The binder covers a stretch of a thioesterase from Pseudomonadota where a strand and its adjoining loops lie beside helices. It is a 90-residue minibinder that lays its own strand along the target's, with two helices alongside.

Target sequence: MGHMNVMYYINFFDQASCHALSACGYKWTEMGDQNMGFADVKHTVEYKGEQKVGSPIVVESCVTRRGRTSLTLKHRMTNAETGELAATMEVITIHFDLAARKPVPLREDTIELIDSLLVENPED

Starting binder sequence: GGKPVFVYLGAAVLFPPEAKDEEDEEKLAELEAELRKEQSESQYLSSLYFQELASKDADEEALQNLRQEMQKVLAKVIKIARKIRKLLNR

Folding the sequences together gives this model.
Amino acid sequence: MGHMNVMYYINFFDQASCHALSACGYKWTEMGDQNMGFADVKHTVEYKGEQKVGSPIVVESCVTRRGRTSLTLKHRMTNAETGELAATMEVITIHFDLAARKPVPLREDTIELIDSLLVENPED
Amino acid sequence: GGKPVFVYLGAAVLFPPEAKDEEDEEKLAELEAELRKEQSESQYLSSLYFQELASKDADEEALQNLRQEMQKVLAKVIKIARKIRKLLNR
């Protein structure tokens, strides 16, 4: 019972991460063609309020930190009818060469863009 | 705050239920298909919004128009969610 609810939350948060990475200049099709990707190394999930089956939800995301090879993302899931905060996830993800299976630096052409989008210490 | 927050309006219905009988199964499948269509539209609009937000000279009017379109999709998702809940509670 509870495991299936967690799986849905994680799936929505993963989709949100893809969109946030695209906004940072990392589009799925381009990364796949270059055998590059991002590998999540840490998830911190907080379940803030129970949601009934059939609840409409919205996920909002931001970038909170940029490292040499890494990004930290923060996601908020809210109930679209009530505005209730359902869950949050913080993600640490690493730019990664899929063939070599090693971390690599973030692309130089994305640094200024990422830094312009950073949100430090977002409110829950 | 003063800085923008990414907005992903991946509007969805949390954990679609299993139908109780064959008639309800068909109705639920139709609602889920309608939901997937609206979810795809939400993702498309969100991608356009992030693309515009990340552009060198982001157009605030374009961002506002995209937010309005995303709100219309969200309203449809809420209506679908209500139909699903009514089906579950029959």
């Amino acid at each position: 019972m509870g495991h299936m609810n967690v799986m849905y939350y994680i799936n929505f948060f993963d989709q949100a991460s893809c969109h946030a990475l695209s906004a940072c200049g990392y589009k799925w099709t381009e990364m796949g063609d270059q055998n590059m990707g991002f590998a999540d190394v840490k998830h911190t999930v907080e379940y803030k309020g129970e949601q009934k089956v059939g609840s409409p939800i919205v996920v909002e995301s931001c970038v909170t930190r940029r490292g040499r090879t890494s990004l930290t993302l923060k996601h908020r899931m809210t109930n679209a009818e009530t505005g209730e905060l359902a869950a949050t996830m913080e993600v640490i993800t690493i730019h990664f060469d899929l063939a070599a299976r090693k971390p690599v630096p973030l692309r130089e052409d994305t640094i200024e863009l990422i830094d312009s989008l950073l949100v430090e210490n977002p409110e829950d | 705050g003063g800085k923008p927050v990414f907005v992903y309006l991946g509007a969805a219905v949390l954990f679609p239920p299993e139908a109780k009988d064959e008639e309800d199964e068909e109705k639920l499948a139709e609602l889920e298909a309608e939901l997937r269509k609206e979810q795809s539209e939400s993702q498309y609009l969100s991608s356009l919004y992030f693309q515009e937000l990340a552009s060198k000279d982001a157009d605030e009017e374009a961002l506002q128009n995209l937010r309005q379109e995303m709100q219309k999709v969200l309203a449809k998702v809420i209506k679908i969610a209500r139909k699903i809940r009514k089906l579950l509670n029959r």

Every structure here is computed, and each mutation's effect is inferred from those models rather than measured. Mutations are always in the binder, and each design is compared with the parent sequence, the best so far.

Q: Binder A12 and L88 only graze the target, while R82 forms a salt bridge with target E81. How do A to Q at position 12, R to Y at 82 and L to F at 88 alter recognition?

A: Predicted recognition worsens, so the parent stays. Q12 packs against target Y8 and F12, and F88 against target V53, but Y82 finds no lasting partner. Losing the charge pair may outweigh those gains.

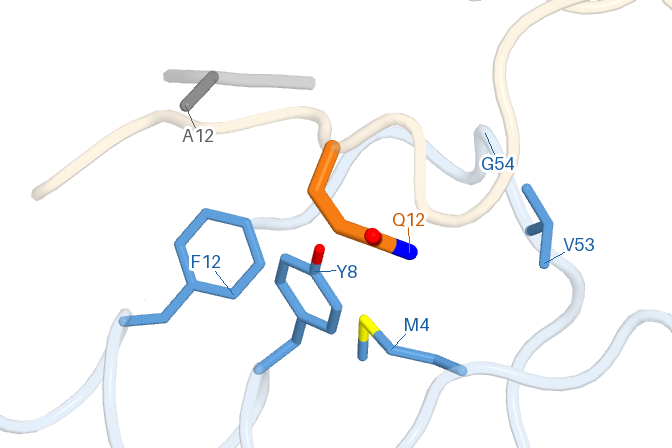
A to Q at position 12 near target Y8, F12 and G54, with the old binder laid onto the new pose, the old side chain gray, the new orange and target residues blue. Here and below, any dashes link polar atoms that lie close in one sampled model; the discussion ignores those that don't recur across predictions.

Q: Binder Y8 rests on target A16, H19 and V59, V13 brushes target G54, and I78 touches target P56, A80 and E81. Should I prioritize Y to F at position 8, V to S at 13 and I to L at 78?

A: No, deprioritize them; predicted binding falls sharply. The model cannot place this binder reliably, so no new contacts can be read and no single mutation blamed.

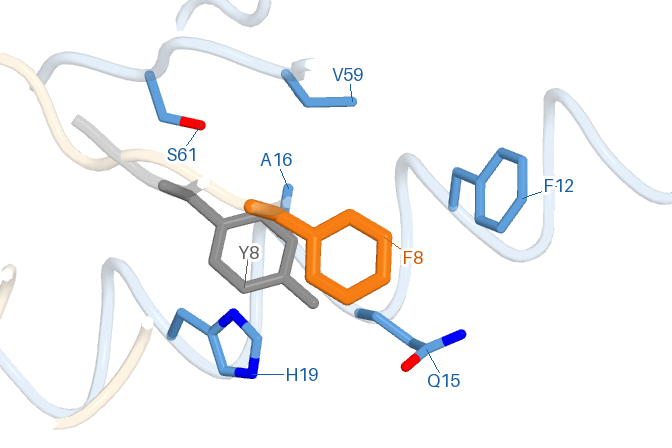
Y to F at position 8, with target Q15, A16, H19 and V59.

Q: Binder S46, in the first helix, has no consistent target contact. After S to D at position 46, does the binder bind more or less avidly?

A: More avidly, the model predicts, and this becomes the parent sequence. D46 packs against target H19 and hydrogen-bonds to it. A carboxylate is a good acceptor for a histidine ring, which probably explains the gain.

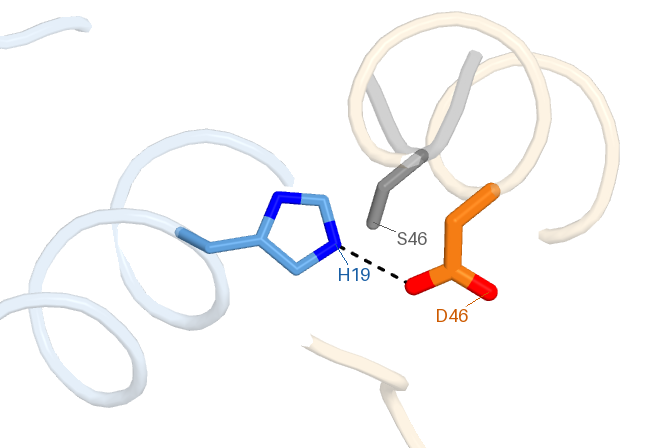
S to D at position 46, with target H19.

Q: Binder F50, on the same helix, leans on target L117. Should I expect F to V at position 50 to boost binding?

A: Yes, a boost is predicted, and V50 is carried forward. Valine still reaches target L117, while binder F6 gains target C62 and V63. A smaller hydrophobic group may let the neighbouring strand settle better.

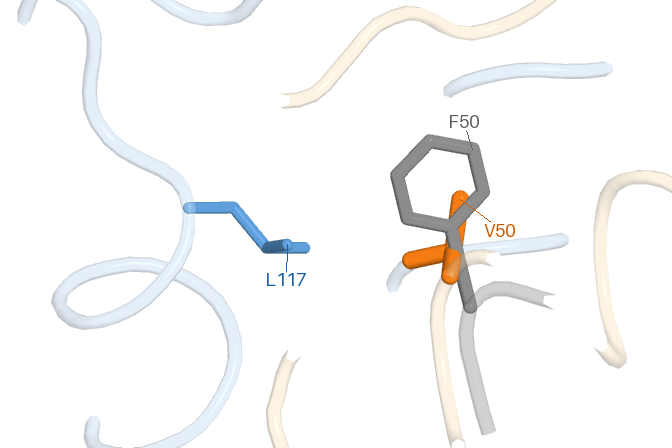
F to V at position 50, with target L117.

Q: Binder V5 touches target E60, V50 touches target L117, and A12 rests on target M4 while its backbone bonds to target G54 and S55. How do V to T at position 5, A to D at 12 and V to N at 50 alter recognition?

A: Predicted recognition worsens greatly. T5 only skims target S61, N50 loses its contact, and D12 meets target F12 without the former backbone bonds. Putting polar groups against greasy surfaces plausibly costs both packing and strand pairing.

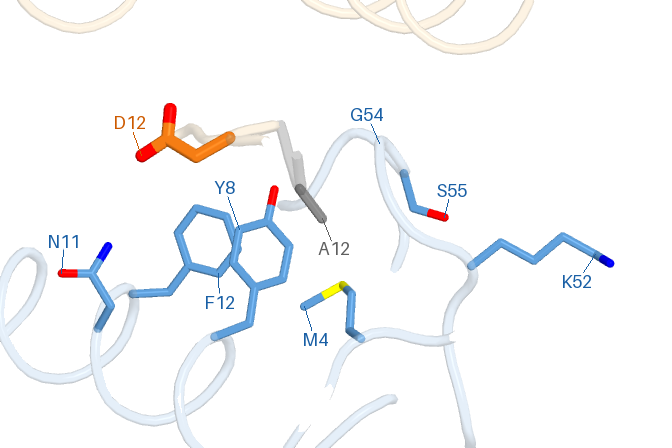
A to D at position 12, with target M4, F12, G54 and S55.

Q: Binder V7 makes a backbone hydrogen bond to target H19, L9 lies on target V58, and A12 pairs with target G54 and S55. Should I prioritize V to I at position 7, L to F at 9 and A to H at 12?

A: No; binding is predicted to fall. All three new residues make only glancing contact, and the hydrogen bonds at positions 7 and 12 disappear. Together, the larger side chains may keep the strand from lying flush.

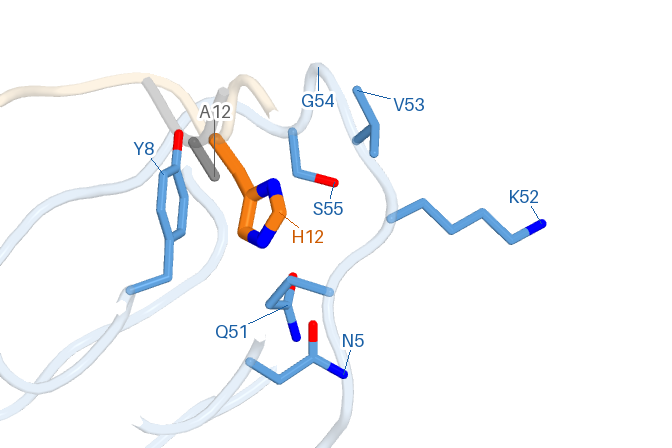
A to H at position 12, with target V53, G54 and S55.

Q: Binder F6 nestles among target A20, A23, S61 and L117, Y8 lies on target F12, Q15, A16 and V59, and L9 touches target V58. After F to L at position 6, Y to R at 8 and L to F at 9, is binding more or less avid?

A: Less avid, by prediction. All three replacements hardly reach the target, and the backbone bonds to target S61 and V59 go. The original rings at 6 and 8 probably anchor the strand, although this design cannot separate their roles.

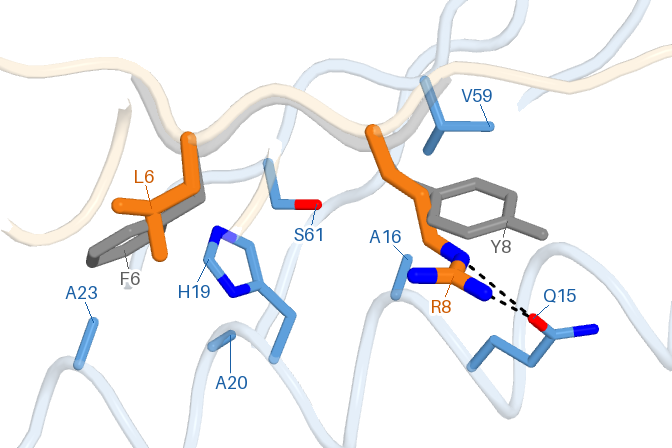
F to L at position 6 and Y to R at 8, with target Q15, A16, A20, A23, V59 and S61.

Q: Binder A11 lightly brushes target F12 and S55 through I57. Should I expect A to V at position 11 to boost binding?

A: No, expect essentially no change, and the parent stays. V11 packs against target G54, but binder V5 leaves target E60 and binder L14 loses its backbone bond to target Y8. These may cancel out.

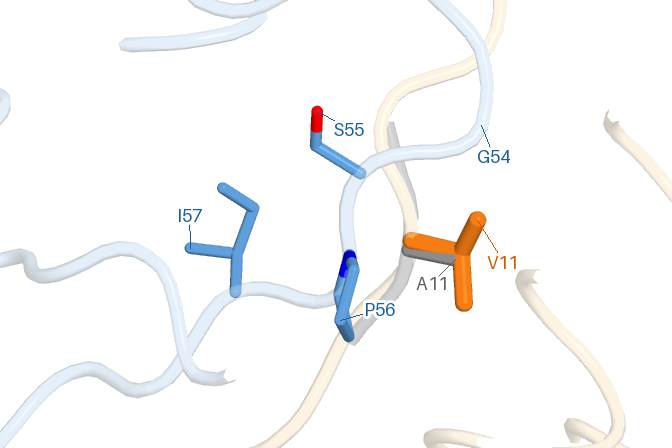
A to V at position 11, with target G54 through I57.

Q: Binder V7 bonds through its backbone to target H19, A54 grazes target L113, S116 and L117, and L88 grazes target V53. How do V to K at position 7, A to V at 54 and L to I at 88 alter recognition?

A: Predicted recognition improves, and all three enter the parent sequence. K7 keeps the backbone bond, V54 packs onto target S116 and L117, and I88 has no stable contact here. Valine filling a gap is a plausible reason, but it is not tested alone.

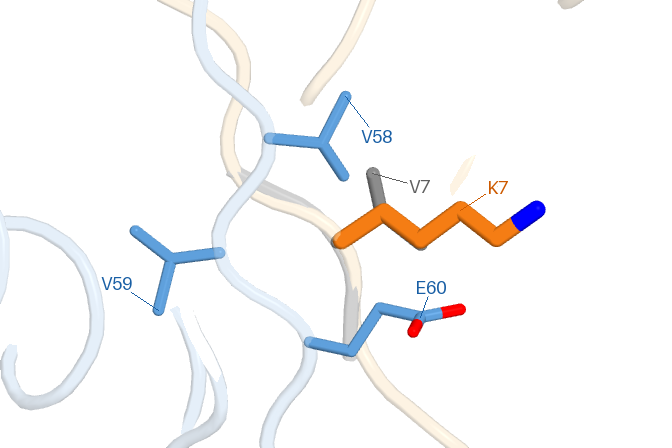
V to K at position 7, with target V58, V59 and E60.

Q: Binder Y8 lies on target F12, Q15, A16 and V59, A11 skims the target strand, and A81 touches target P56. Should I prioritize Y to W at position 8, A to L at 11 and A to L at 81?

A: No; predicted binding drops steeply. The binder shifts, W8 meets target H19 and loses the backbone bond to target V59, and both leucines touch target P56. The combined bulk probably pushes the strand out of place.

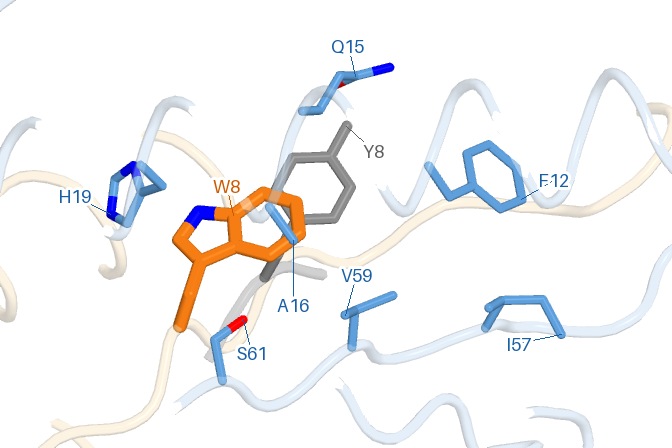
Y to W at position 8, with target F12, Q15, A16, H19 and V59.

Q: Binder G10 pairs its backbone with target I57, Y49 has no regular target contact, and I78 rests on target P56 and A80. After G to A at position 10, Y to F at 49 and I to V at 78, is binding more or less avid?

A: Much less avid, according to the model. A10 loses the backbone bond and binder A12 leaves target M4 and V53, while F49 stays clear and V78 keeps its partners, adding target E81. The strand seems to loosen, but the contacts do not reveal which mutation is responsible.

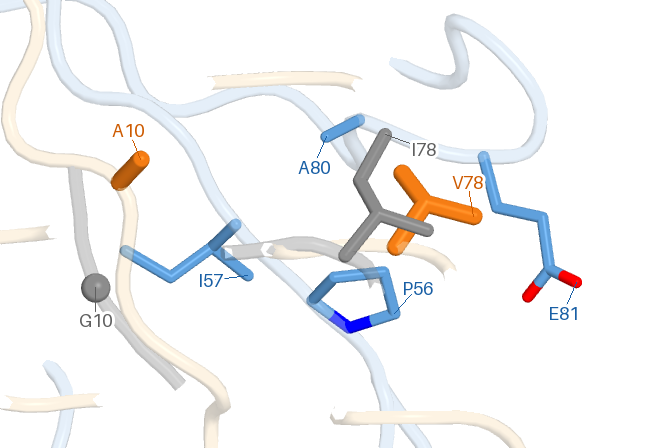
I to V at position 78 and G to A at 10, with target P56, I57, A80 and E81.

Q: Binder G10 is still backbone-bonded to target I57. Should I expect G to L at position 10 to boost binding?

A: No, expect a large decline. L10 reaches target F12 and V59, but the bond to target I57 is gone. Leucine is probably too big to fit while the two backbones stay paired.

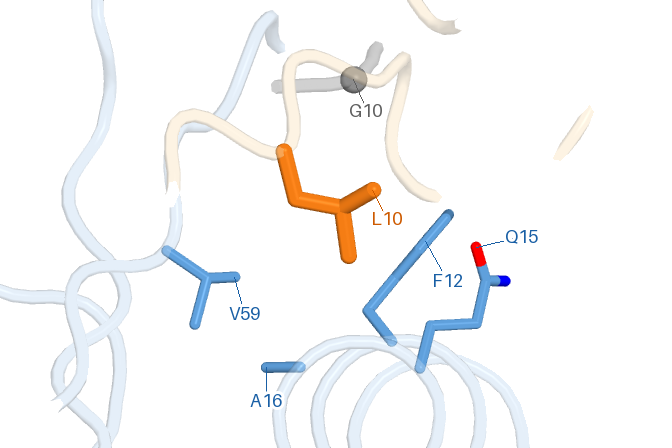
G to L at position 10 near target F12 and V59, with the old binder laid onto the new pose.

Q: Binder F6 sits against target A20, A23, S61 and L117, with a backbone bond to that serine. How does F to Y at position 6 alter recognition?

A: Predicted recognition worsens markedly. The binder moves, Y6 loses target L117 and the backbone bond, and binder K3 and P4 lose contacts too. This largely nonpolar pocket apparently has no room or partner for an added hydroxyl.

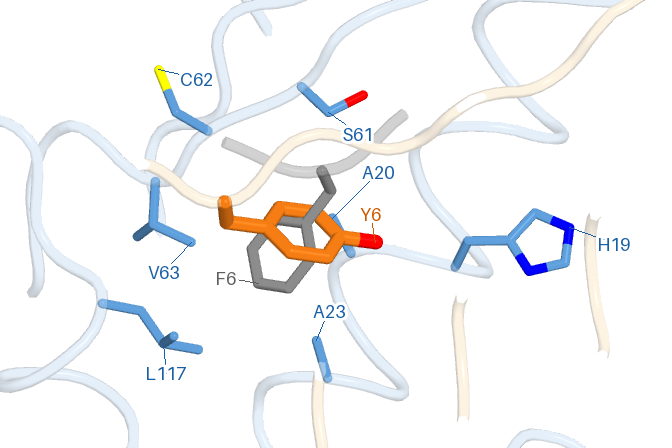
F to Y at position 6, with target A20, A23, S61 and L117.

Q: Binder L9 touches target V58, V13 grazes target Y8, F12 and G54, and Q43 lies on target H19. Should I prioritize L to V at position 9, V to A at 13 and Q to K at 43?

A: No particular reason; predicted binding is about the same, and the parent stays. V9 makes only light contact, K43 keeps target H19, and A13 packs on target Y8, to which binder L14 and F15 now make backbone bonds. Binder A12 loses some packing, perhaps offsetting those gains.

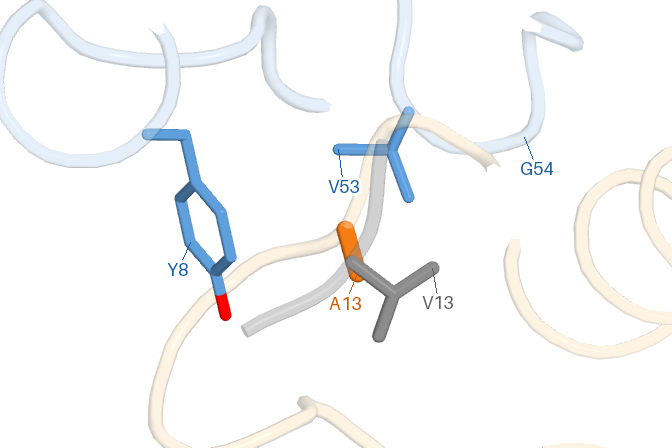
V to A at position 13, with target Y8, V53 and G54.

Q: Binder P4 rests on target L117 and V119, L9 on target V58, and A12 on target M4 and V53 through S55. After P to T at position 4, L to M at 9 and A to N at 12, is binding more or less avid?

A: Less avid, the prediction suggests. N12 keeps the strand pairing and adds a hydrogen bond to the backbone of target K52, but T4 and M9 touch only faintly. Losing proline's hydrophobic packing may cost more than asparagine adds.

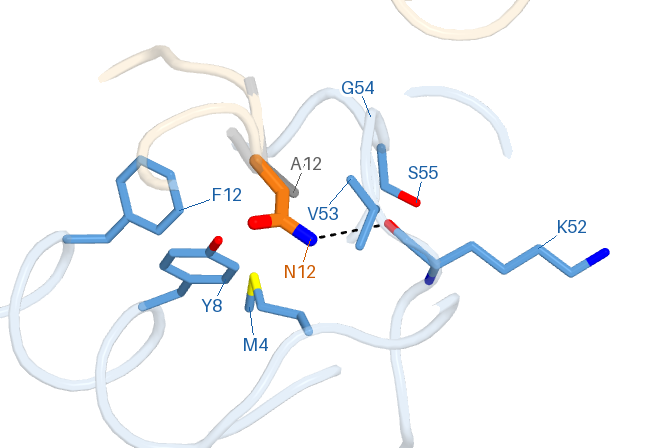
A to N at position 12, with target M4, Y8 and K52 through S55.

Q: Binder L9 lies on target V58, G10 pairs with target I57, and A11 skims the target strand. Should I expect L to P at position 9, G to A at 10 and A to V at 11 to boost binding?

A: Yes, a boost is predicted, and this becomes the parent sequence. A10 packs on target F12 and I57 while keeping the backbone bond, V11 meets target G54, and P9 touches lightly as binder L74 covers target V58. Since A10 earlier accompanied a steep decline and V11 alone was neutral, context seems to matter; proline may shape the strand so that the methyl fits.

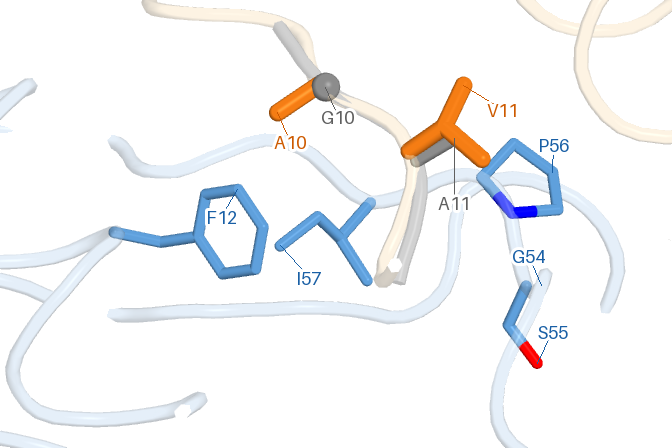
G to A at position 10 and A to V at 11, with target F12, G54 and I57.

Q: Binder L14 touches target Y8 and N11, Q43 touches target H19, and K72 has no persistent contact. How do L to K at position 14, Q to L at 43 and K to E at 72 alter recognition?

A: Predicted recognition is essentially unchanged, so the parent stays. L43 spreads over target H19, S22 and A23, K14 only grazes target Y8, and E72 remains clear. Packing gained in one place may balance packing lost in another.

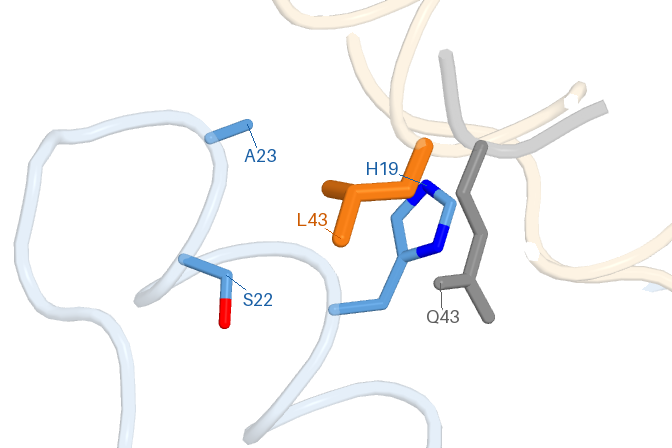
Q to L at position 43, with target H19, S22 and A23.

The best design overall is therefore the one that introduces P9, A10 and V11, also carrying K7, D46, V50, V54 and I88. It is predicted to bind far better than the starting binder, with a confidently modelled interface.

Final binder sequence: GGKPVFKYPAVAVLFPPEAKDEEDEEKLAELEAELRKEQSESQYLDSLYVQELVSKDADEEALQNLRQEMQKVLAKVIKIARKIRKLINR

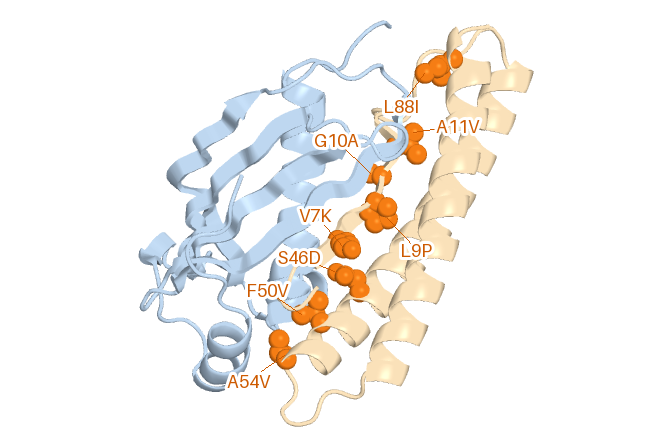
The whole final complex, with the target pale blue, the binder pale orange and side chains that differ from the start as orange spheres.

So what does this target want? The predictions favor a binder strand whose positions 6, 8, 10 and 12 pair by backbone with target S61, V59, I57 and G54/S55. They favor phenylalanine at 6, against target A20, A23 and L117, and a very small residue at 10, with alanine succeeding alongside P9 and V11. Tyrosine at 8, bonding to target Q15, and alanine at 12 look worth keeping, although their replacements always come with other mutations.

Around that strand, the models favor aspartate at 46 for target H19, valine at 50 and, less certainly, valine at 54 near target L117. The best design also keeps P4 on target L117 and V119, hydrophobic L74 and I78 over target V58 and P56, and R82 and R85 paired with target E81. Position 43 appears tolerant. The predictions argue against a hydroxyl on the ring at 6, bulk at 10, and added side-chain contacts that come at the cost of backbone pairing.